# A nanobody against a bacterial methylated-DNA–[protein]-cysteine S-methyltransferase

One arginine stood out on the surface of this target, a bacterial methylated-DNA–[protein]-cysteine S-methyltransferase. Projecting from a helix, it met aromatic, aliphatic and acidic side chains of a 123-residue nanobody. All structures and outcomes described here were computed predictions about the interface, not measurements.

Target sequence: MTAFSERVYNCVRRVPRGRIINYGSVAALVGEPRAARGVGYALSHLPPGTDVPWWRVVNRRGAISTSRFNGLAQRQRAILESEGVEFDAEGEASWERFGWDPHA

Starting nanobody: EVQLLESGGGEVQPGGSLRLSCAASGFTSSKRIMSWYRQAPGKQREWVSIINSKGSTYYAESVKGRFTISRDNAKNTLYLQMSSLRAEDTAVYYCARLKPYPSRGSDDGFFYWGQGTLVTVKP

Backbone model:
């Protein structure tokens, strides 16, 4: 794919089980701080069988984007909860508790 | 080596109940994320319910309050208890297990699938 997509994939591979990052933070880490939508596009076009944990990328509120189509949001939440991430009544995970610090 | 075998489908009157079963082999189903899907004739496969390894359950809006996903760890078996059935619930129902690195872009990249069991709700 593109060089940008490969940088996104490499960045997201670093996010450990039970941790989250937002689209804008991924964009900034790969040197394209205005490309948050491009991060979303790259993750939605992942080749089958790759080891990129796309489900660990959420929005700035620590929430999964709402989508009732095919239950995608509920499936992503189910995966994150199996990894130990907790969501509050508003569907938001705490950045303090679950945010990934790439400089640690 | 992952195998999923659905059973319990059949014909039922509107308002009736059925329990679908999915016998799992080649893995421990209680340690995996498991799901039910359905496909009505001529329609796209539709997500119905999911249960994660922590036991949390989620449902499509069209089935909330009527369907319950559960599992029996001793039998390595996933269930879908269906009640208050309607004609629009007529479909082939599939058991599914989440792949280790599910593809966001397609359901086939998301799950390993069973063969399906037919549920018919008579008018």
């Amino acid at each position: 794919m593109t060089a940008f997509s490969e940088r996104v994939y490499n960045c997201v591979r670093r996010v450990p089980r039970g941790r989250i990052i937002n689209y804008g933070s991924v964009a900034a880490l790969v040197g394209e701080p205005r490309a948050a939508r491009g991060v979303g596009y790259a993750l939605s076009h992942l080749p089958p069988g790759t080891d990129v944990p796309w489900w660990r990328v959420v929005n700035r509120r620590g929430a999964i984007s709402t989508s009732r189509f095919n239950g995608l949001a509920q499936r992503q939440r189910a995966i994150l909860e199996s990894e130990g991430v907790e969501f509050d009544a508003e569907g938001e995970a705490s950045w303090e508790r679950f945010g990934w610090d790439p400089h640690a | 080596e992952v195998q999923l075998l659905e059973s319990g489908g059949g014909e039922v009157q509107p308002g009736g109940s059925l329990r679908l079963s999915c016998a799992a082999s080649g893995f421990t189903s209680s340690k995996r994320i498991m799901s039910w899907y359905r496909q009505a004739p001529g329609k796209q496969r539709e997500w119905v319910s999911i249960i994660n390894s922590k036991g949390s359950t989620y449902y499509a809006e069209s089935v909330k309050g009527r369907f319950t996903i559960s599992r029996d760890n001793a039998k390595n078996t996933l269930y879908l208890q269906m009640s208050s059935l309607r004609a629009e619930d007529t479909a082939v129902y599939y058991c599914a297990r989440l792949k280790p690195y599910p593809s966001r872009g397609s359901d086939d990249g998301f799950f390993y699938w069973g063969q399906g069991t037919l549920v018919t709700v008579k008018p």

That arginine, target R75, formed a salt bridge with binder D107 and a hydrogen bond with binder Y37. Below, target residues are called such and all others belong to the binder, numbered sequentially rather than by an antibody scheme. Each candidate was made from, and compared with, the incumbent, the best design so far.

## S53K and S56F

In CDR2, S53 hydrogen-bonded to target S82, and S56 to target E81. The S53K/S56F variant was predicted to bind far worse. It could not be placed reliably; losing small hydrogen-bonding groups may have mattered, but neither substitution was tested alone.

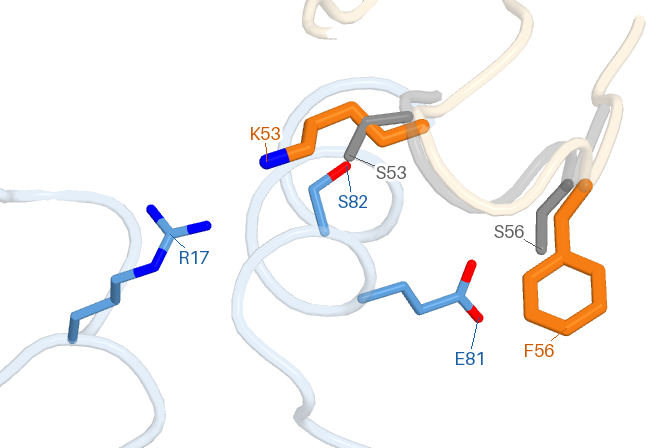
S53K and S56F overlaid on the earlier pose, with old side chains gray, new ones orange and target R17, E81 and S82 blue. These views use one predicted model apiece and draw its polar contacts as dashes; the text follows the consensus of the predictions, so the two can differ.

## S29F and S53N

S29 in CDR1 had no steady contact, while S53 hydrogen-bonded to target S82. With S29F and S53N made, binding was expected to be better, and this candidate became the incumbent. F29 found no steady partner, N53 only grazed target S82, and N52 lost its hydrogen bond to target E81, so the contacts did not explain the gain.

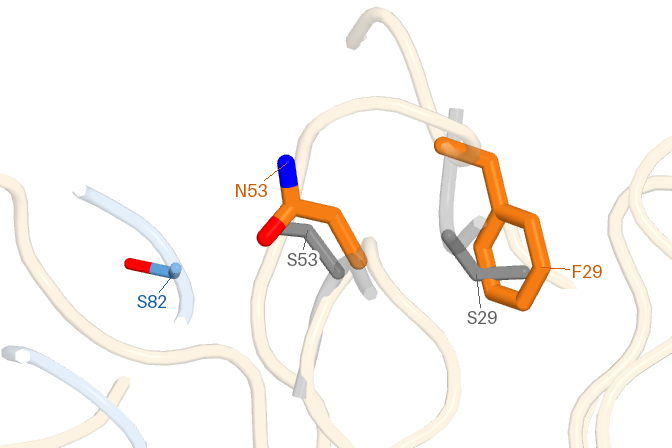
S53N and S29F, with target S82.

## N52Q and D107G

N52 in CDR2 hydrogen-bonded to the backbone of target A78; D107 in CDR3 engaged target N70 and R75. Introduced together, N52Q and D107G severely impaired predicted binding. No dependable pose emerged, perhaps because the longer amide fitted poorly, the salt bridge was removed, or both.

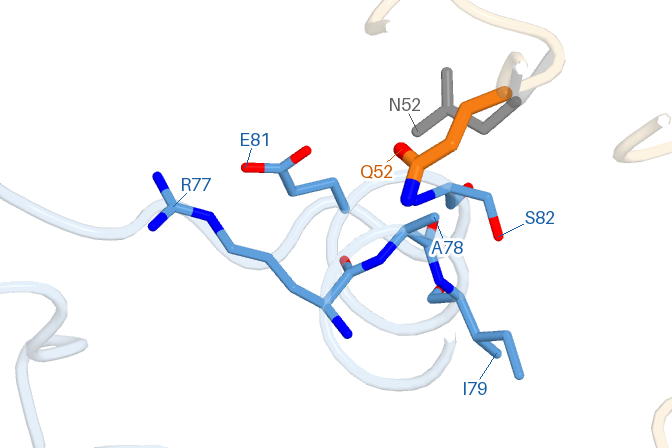
N52Q overlaid on the earlier pose, near target A78, E81 and S82.

## P102V and D107E

P102 in CDR3 rested on target W55 and made a backbone hydrogen bond to target W54; D107 engaged target N70 and R75. P102V with D107E sent modelled binding far below the incumbent's. The backbone bond and salt bridge survived, but valine packed against target W54 instead, E107 missed target N70, and F110 left target W54 and L72. The loop's exact shape probably mattered.

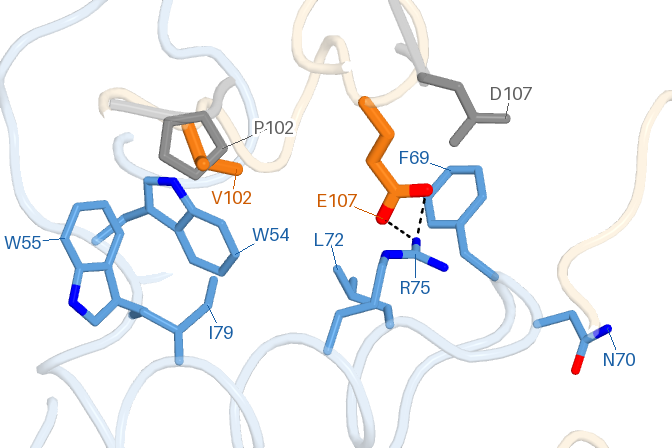
P102V and D107E, with target W54, W55, N70 and R75.

## K54D

K54 in CDR2 lay against target S82. The K54D variant was computed to bind much less strongly. Its placement was uncertain, and repulsion between the new carboxylate and nearby target E81 was a plausible cause.

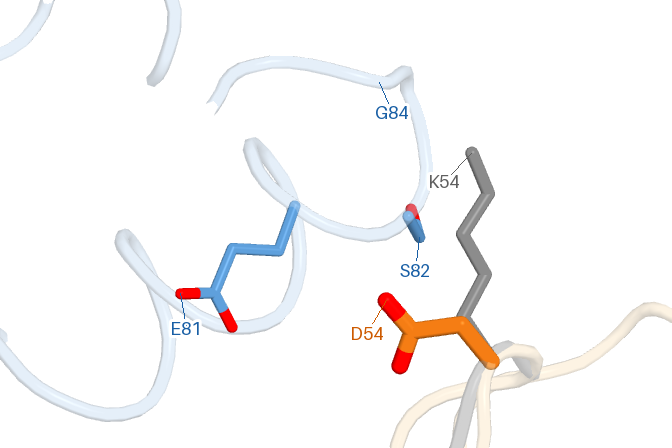
K54D overlaid on the earlier pose, near target E81, S82 and G84.

## S56D and P100L

S56 hydrogen-bonded to target E81, while P100 in CDR3 brushed target W55. The S56D/P100L variant bound far worse in the prediction. No reliable arrangement was found. Aspartate may have repelled the target glutamate, or losing proline may have loosened CDR3.

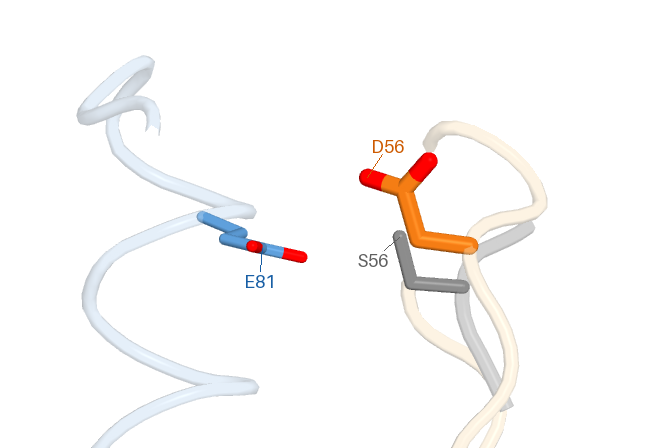
S56D beside target E81.

## Y58E and P100L

Y58 in CDR2 covered target Q74, R77 and A78 and hydrogen-bonded to target R77 and E81; P100 skimmed target W55. With Y58E and P100L made, binding was expected to be far poorer. The complex could not be modelled confidently. Glutamate offered no ring for packing, although P100L, shared with the previous candidate, could also have been responsible.

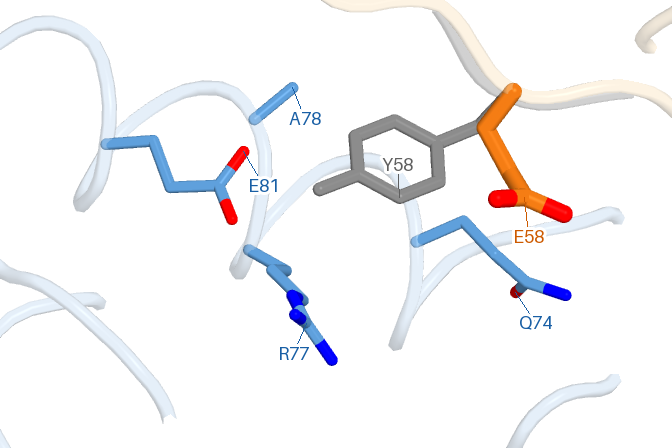
Y58E overlaid on the earlier pose, near target Q74, R77, A78 and E81.

## K99R and S103R

In CDR3, K99 had no steady partner, and S103 lightly touched target L46, P48 and W54. Introduced together, K99R and S103R improved predicted binding, and both were kept. R99 still lacked a partner, whereas R103 hydrogen-bonded to the backbone of target L46 and lay against target P48. That longer reach may have helped, though the pair was never separated.

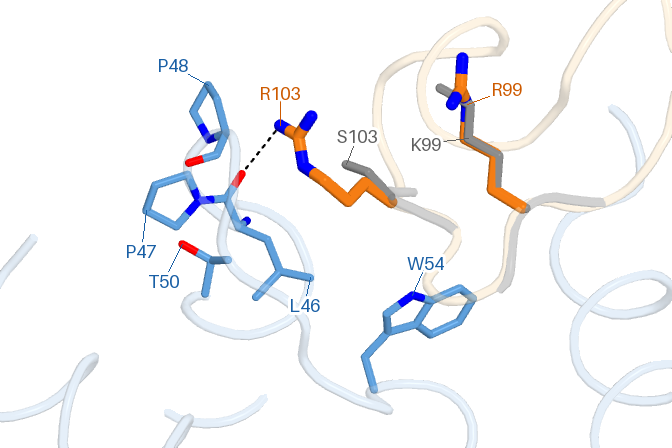
S103R and K99R, with target L46, P48 and W54.

## Y58D and Y101K

Y58 contacted target Q74, R77, A78 and E81, and Y101 in CDR3 lay on target D51, V52 and W55. Y58D with Y101K took computed binding far below the incumbent's. No trustworthy pose remained, plausibly because charges replaced aromatic surfaces in two parts of the interface.

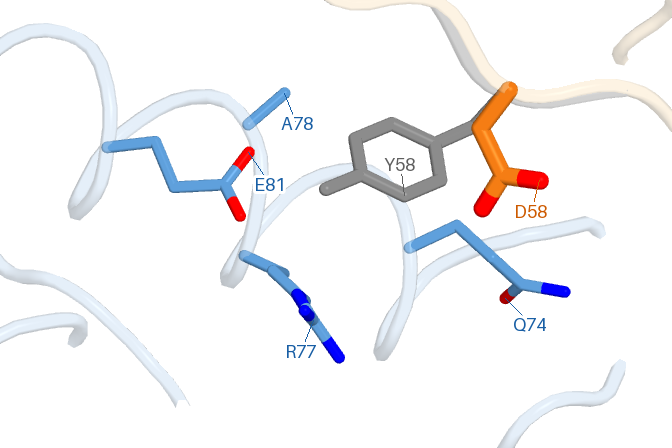
Y58D overlaid on the earlier pose, near target Q74, R77, A78 and E81.

## K54E

K54 still rested on target S82. The K54E variant was predicted to bind much less strongly. Like K54D, it had no dependable placement, suggesting that acids of either length were unwelcome near target E81.

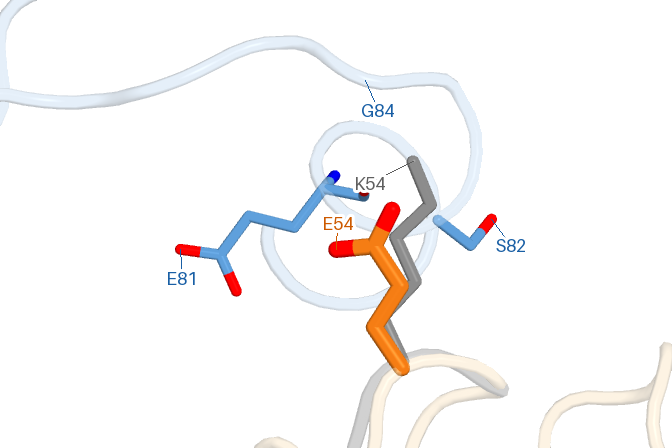
K54E overlaid on the earlier pose, near target E81, S82 and G84.

## I50Y and R103D

I50 in CDR2 sat against target R75 and A78, while R103 held target L46 and P48. The I50Y/R103D variant bound far worse in the model. Its geometry was unresolved. Tyrosine may have crowded the helix, and aspartate could not donate arginine's hydrogen bond.

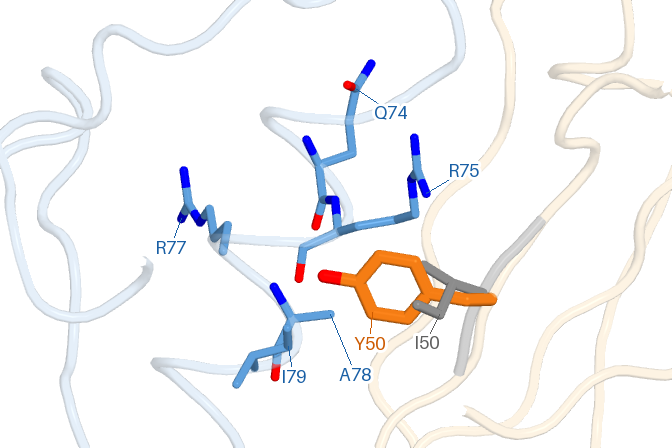
I50Y overlaid on the earlier pose, near target R75 and A78.

## I50E

Here I50, with its contacts to target R75 and A78, was replaced alone. With I50E made, binding was expected to be far poorer. No convincing complex resulted. Despite the neighbouring arginine, the position apparently needed nonpolar packing more than an opposite charge.

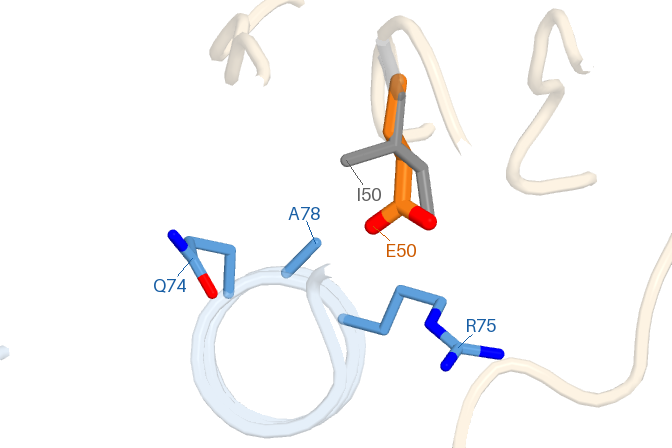
I50E overlaid on the earlier pose, near target Q74, R75 and A78.

## I33V and F110W

I33 in CDR1 touched target I79 and S82; F110 in CDR3 nestled among target W54, L72, R75 and I79. Introduced together, I33V and F110W greatly impaired predicted binding. W110 kept those partners, but V33 only grazed target S82, and F111 left target R75 amid other contact changes. Side-chain size probably mattered at one or both positions.

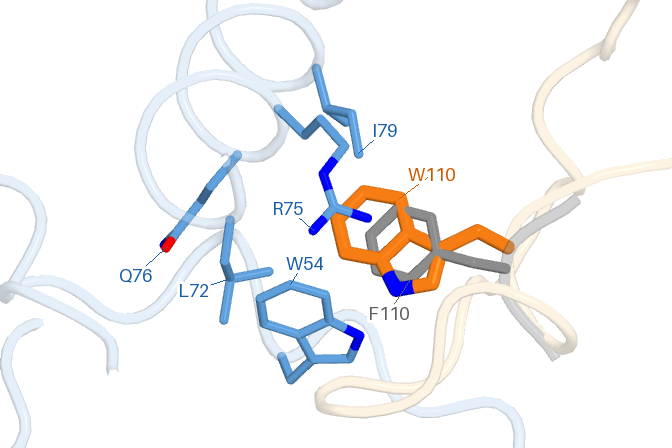
F110W among target W54, L72, R75 and I79.

## R104N

R104 in CDR3 lay along target S44, W54 and L72. R104N brought modelled binding down relative to the incumbent. Asparagine retained only target S44 and W54, suggesting that arginine's length or charge was useful.

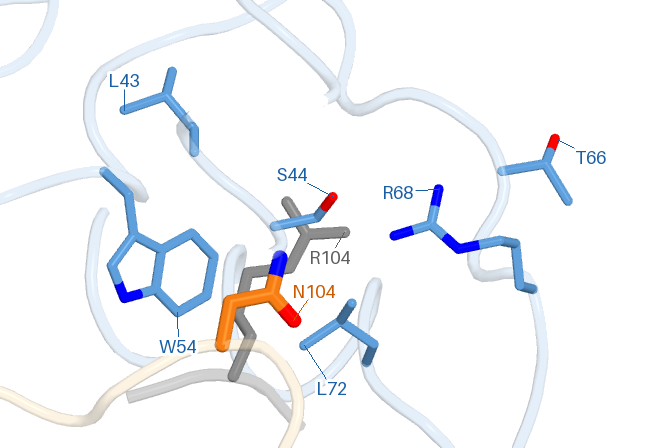
R104N, with target S44, W54 and L72.

## R104F

The same arginine, against target S44, W54 and L72, next became phenylalanine. The R104F variant was predicted to bind less strongly. The ring kept these partners and added target L43, so packing did not explain the decline. Lost positive charge, common to both substitutions, was a likelier reason.

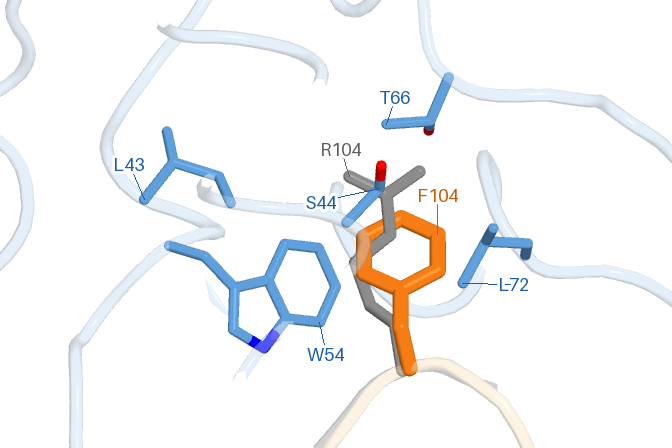
R104F, with target L43, S44, W54 and L72.

## N52T and R104S

N52 hydrogen-bonded to the backbone of target A78 and touched target S82; R104 met target S44, W54 and L72. The N52T/R104S variant was computed to bind far worse. It could not be positioned with confidence. Threonine may have missed the backbone bond, while serine lacked arginine's reach and charge.

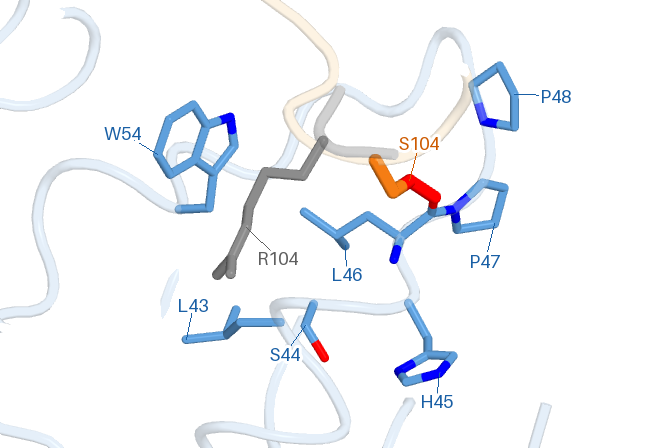
R104S, with target L43, S44 and W54.

## R32E

R32 in CDR1 had no lasting contact with the target. With R32E made, binding was expected to be better, and the substitution was carried forward. E32 made no lasting contact either, leaving the gain unexplained, although a longer-range electrostatic effect was possible.

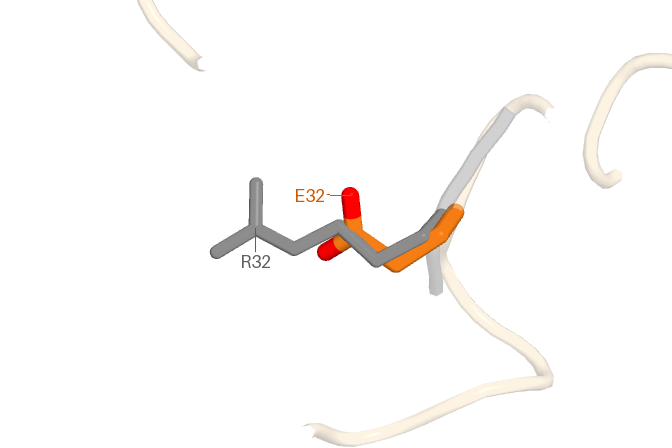
R32E, with no target residue close enough to draw.

## Y101W and R104A

Y101 rested on target D51, V52 and W55, and R104 now on target S44 and W54. Introduced together, Y101W and R104A strongly impaired predicted binding. W101 added target P53, but A104 merely brushed target L43 and S44, and F110 lost target L72. Losing arginine may again have been costly, though tryptophan's share was unknown.

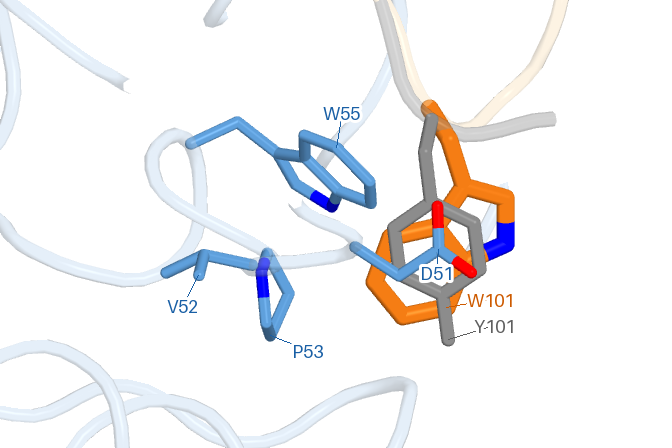
Y101W, with target D51, V52, P53 and W55.

## P100Y

P100 made only glancing contact with target W55. P100Y sent computed binding far below the incumbent's. Tyrosine lay against target W55 and I79, but the pose shifted: Y101 gained a backbone hydrogen bond to target W54 while losing target D51, V52 and W55. Proline had probably held the loop in shape, consistent with both P100L candidates.

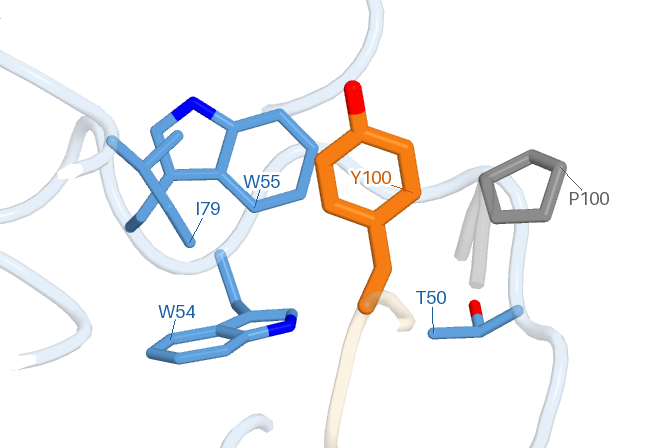
P100Y, with the old binder overlaid on the new pose, near target W54, W55 and I79.

## The final design and what the target favored

The best design carried S29F, R32E, S53N, K99R and S103R. It was predicted to bind far better than the start, through a confidently modelled interface.

Final sequence: EVQLLESGGGEVQPGGSLRLSCAASGFTFSKEIMSWYRQAPGKQREWVSIINNKGSTYYAESVKGRFTISRDNAKNTLYLQMSSLRAEDTAVYYCARLRPYPRRGSDDGFFYWGQGTLVTVKP

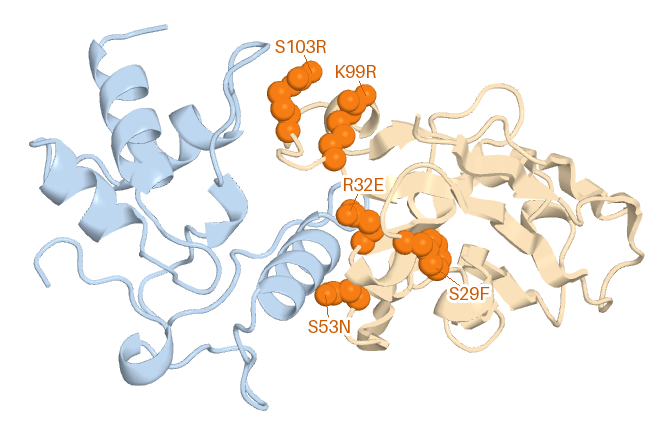
The final complex, with the target pale blue, the binder pale orange and side chains differing from the start as orange spheres.

The predictions favored surrounding target R75 with an aspartate at 107, a hydrogen bond from Y37, and packing from W47, I50, F110 and F111. Along the same helix, they favored the aliphatic I33, small hydrogen-bonding residues at 52 and 56, and tyrosine at 58. Around target W54 and W55, they favored Y101 between two prolines and arginine at 104, with arginine at 103 a possible asset. Many of these preferences rested on paired substitutions or contacts alone.

The clearest things to avoid, judging from single substitutions, were acids at 50 or 54, a bulky ring at 100, and neutral replacements for R104. Added contacts did not ensure better predicted binding: the models tended to prefer a binder that preserved its close packing and loop shape while varying at the margins.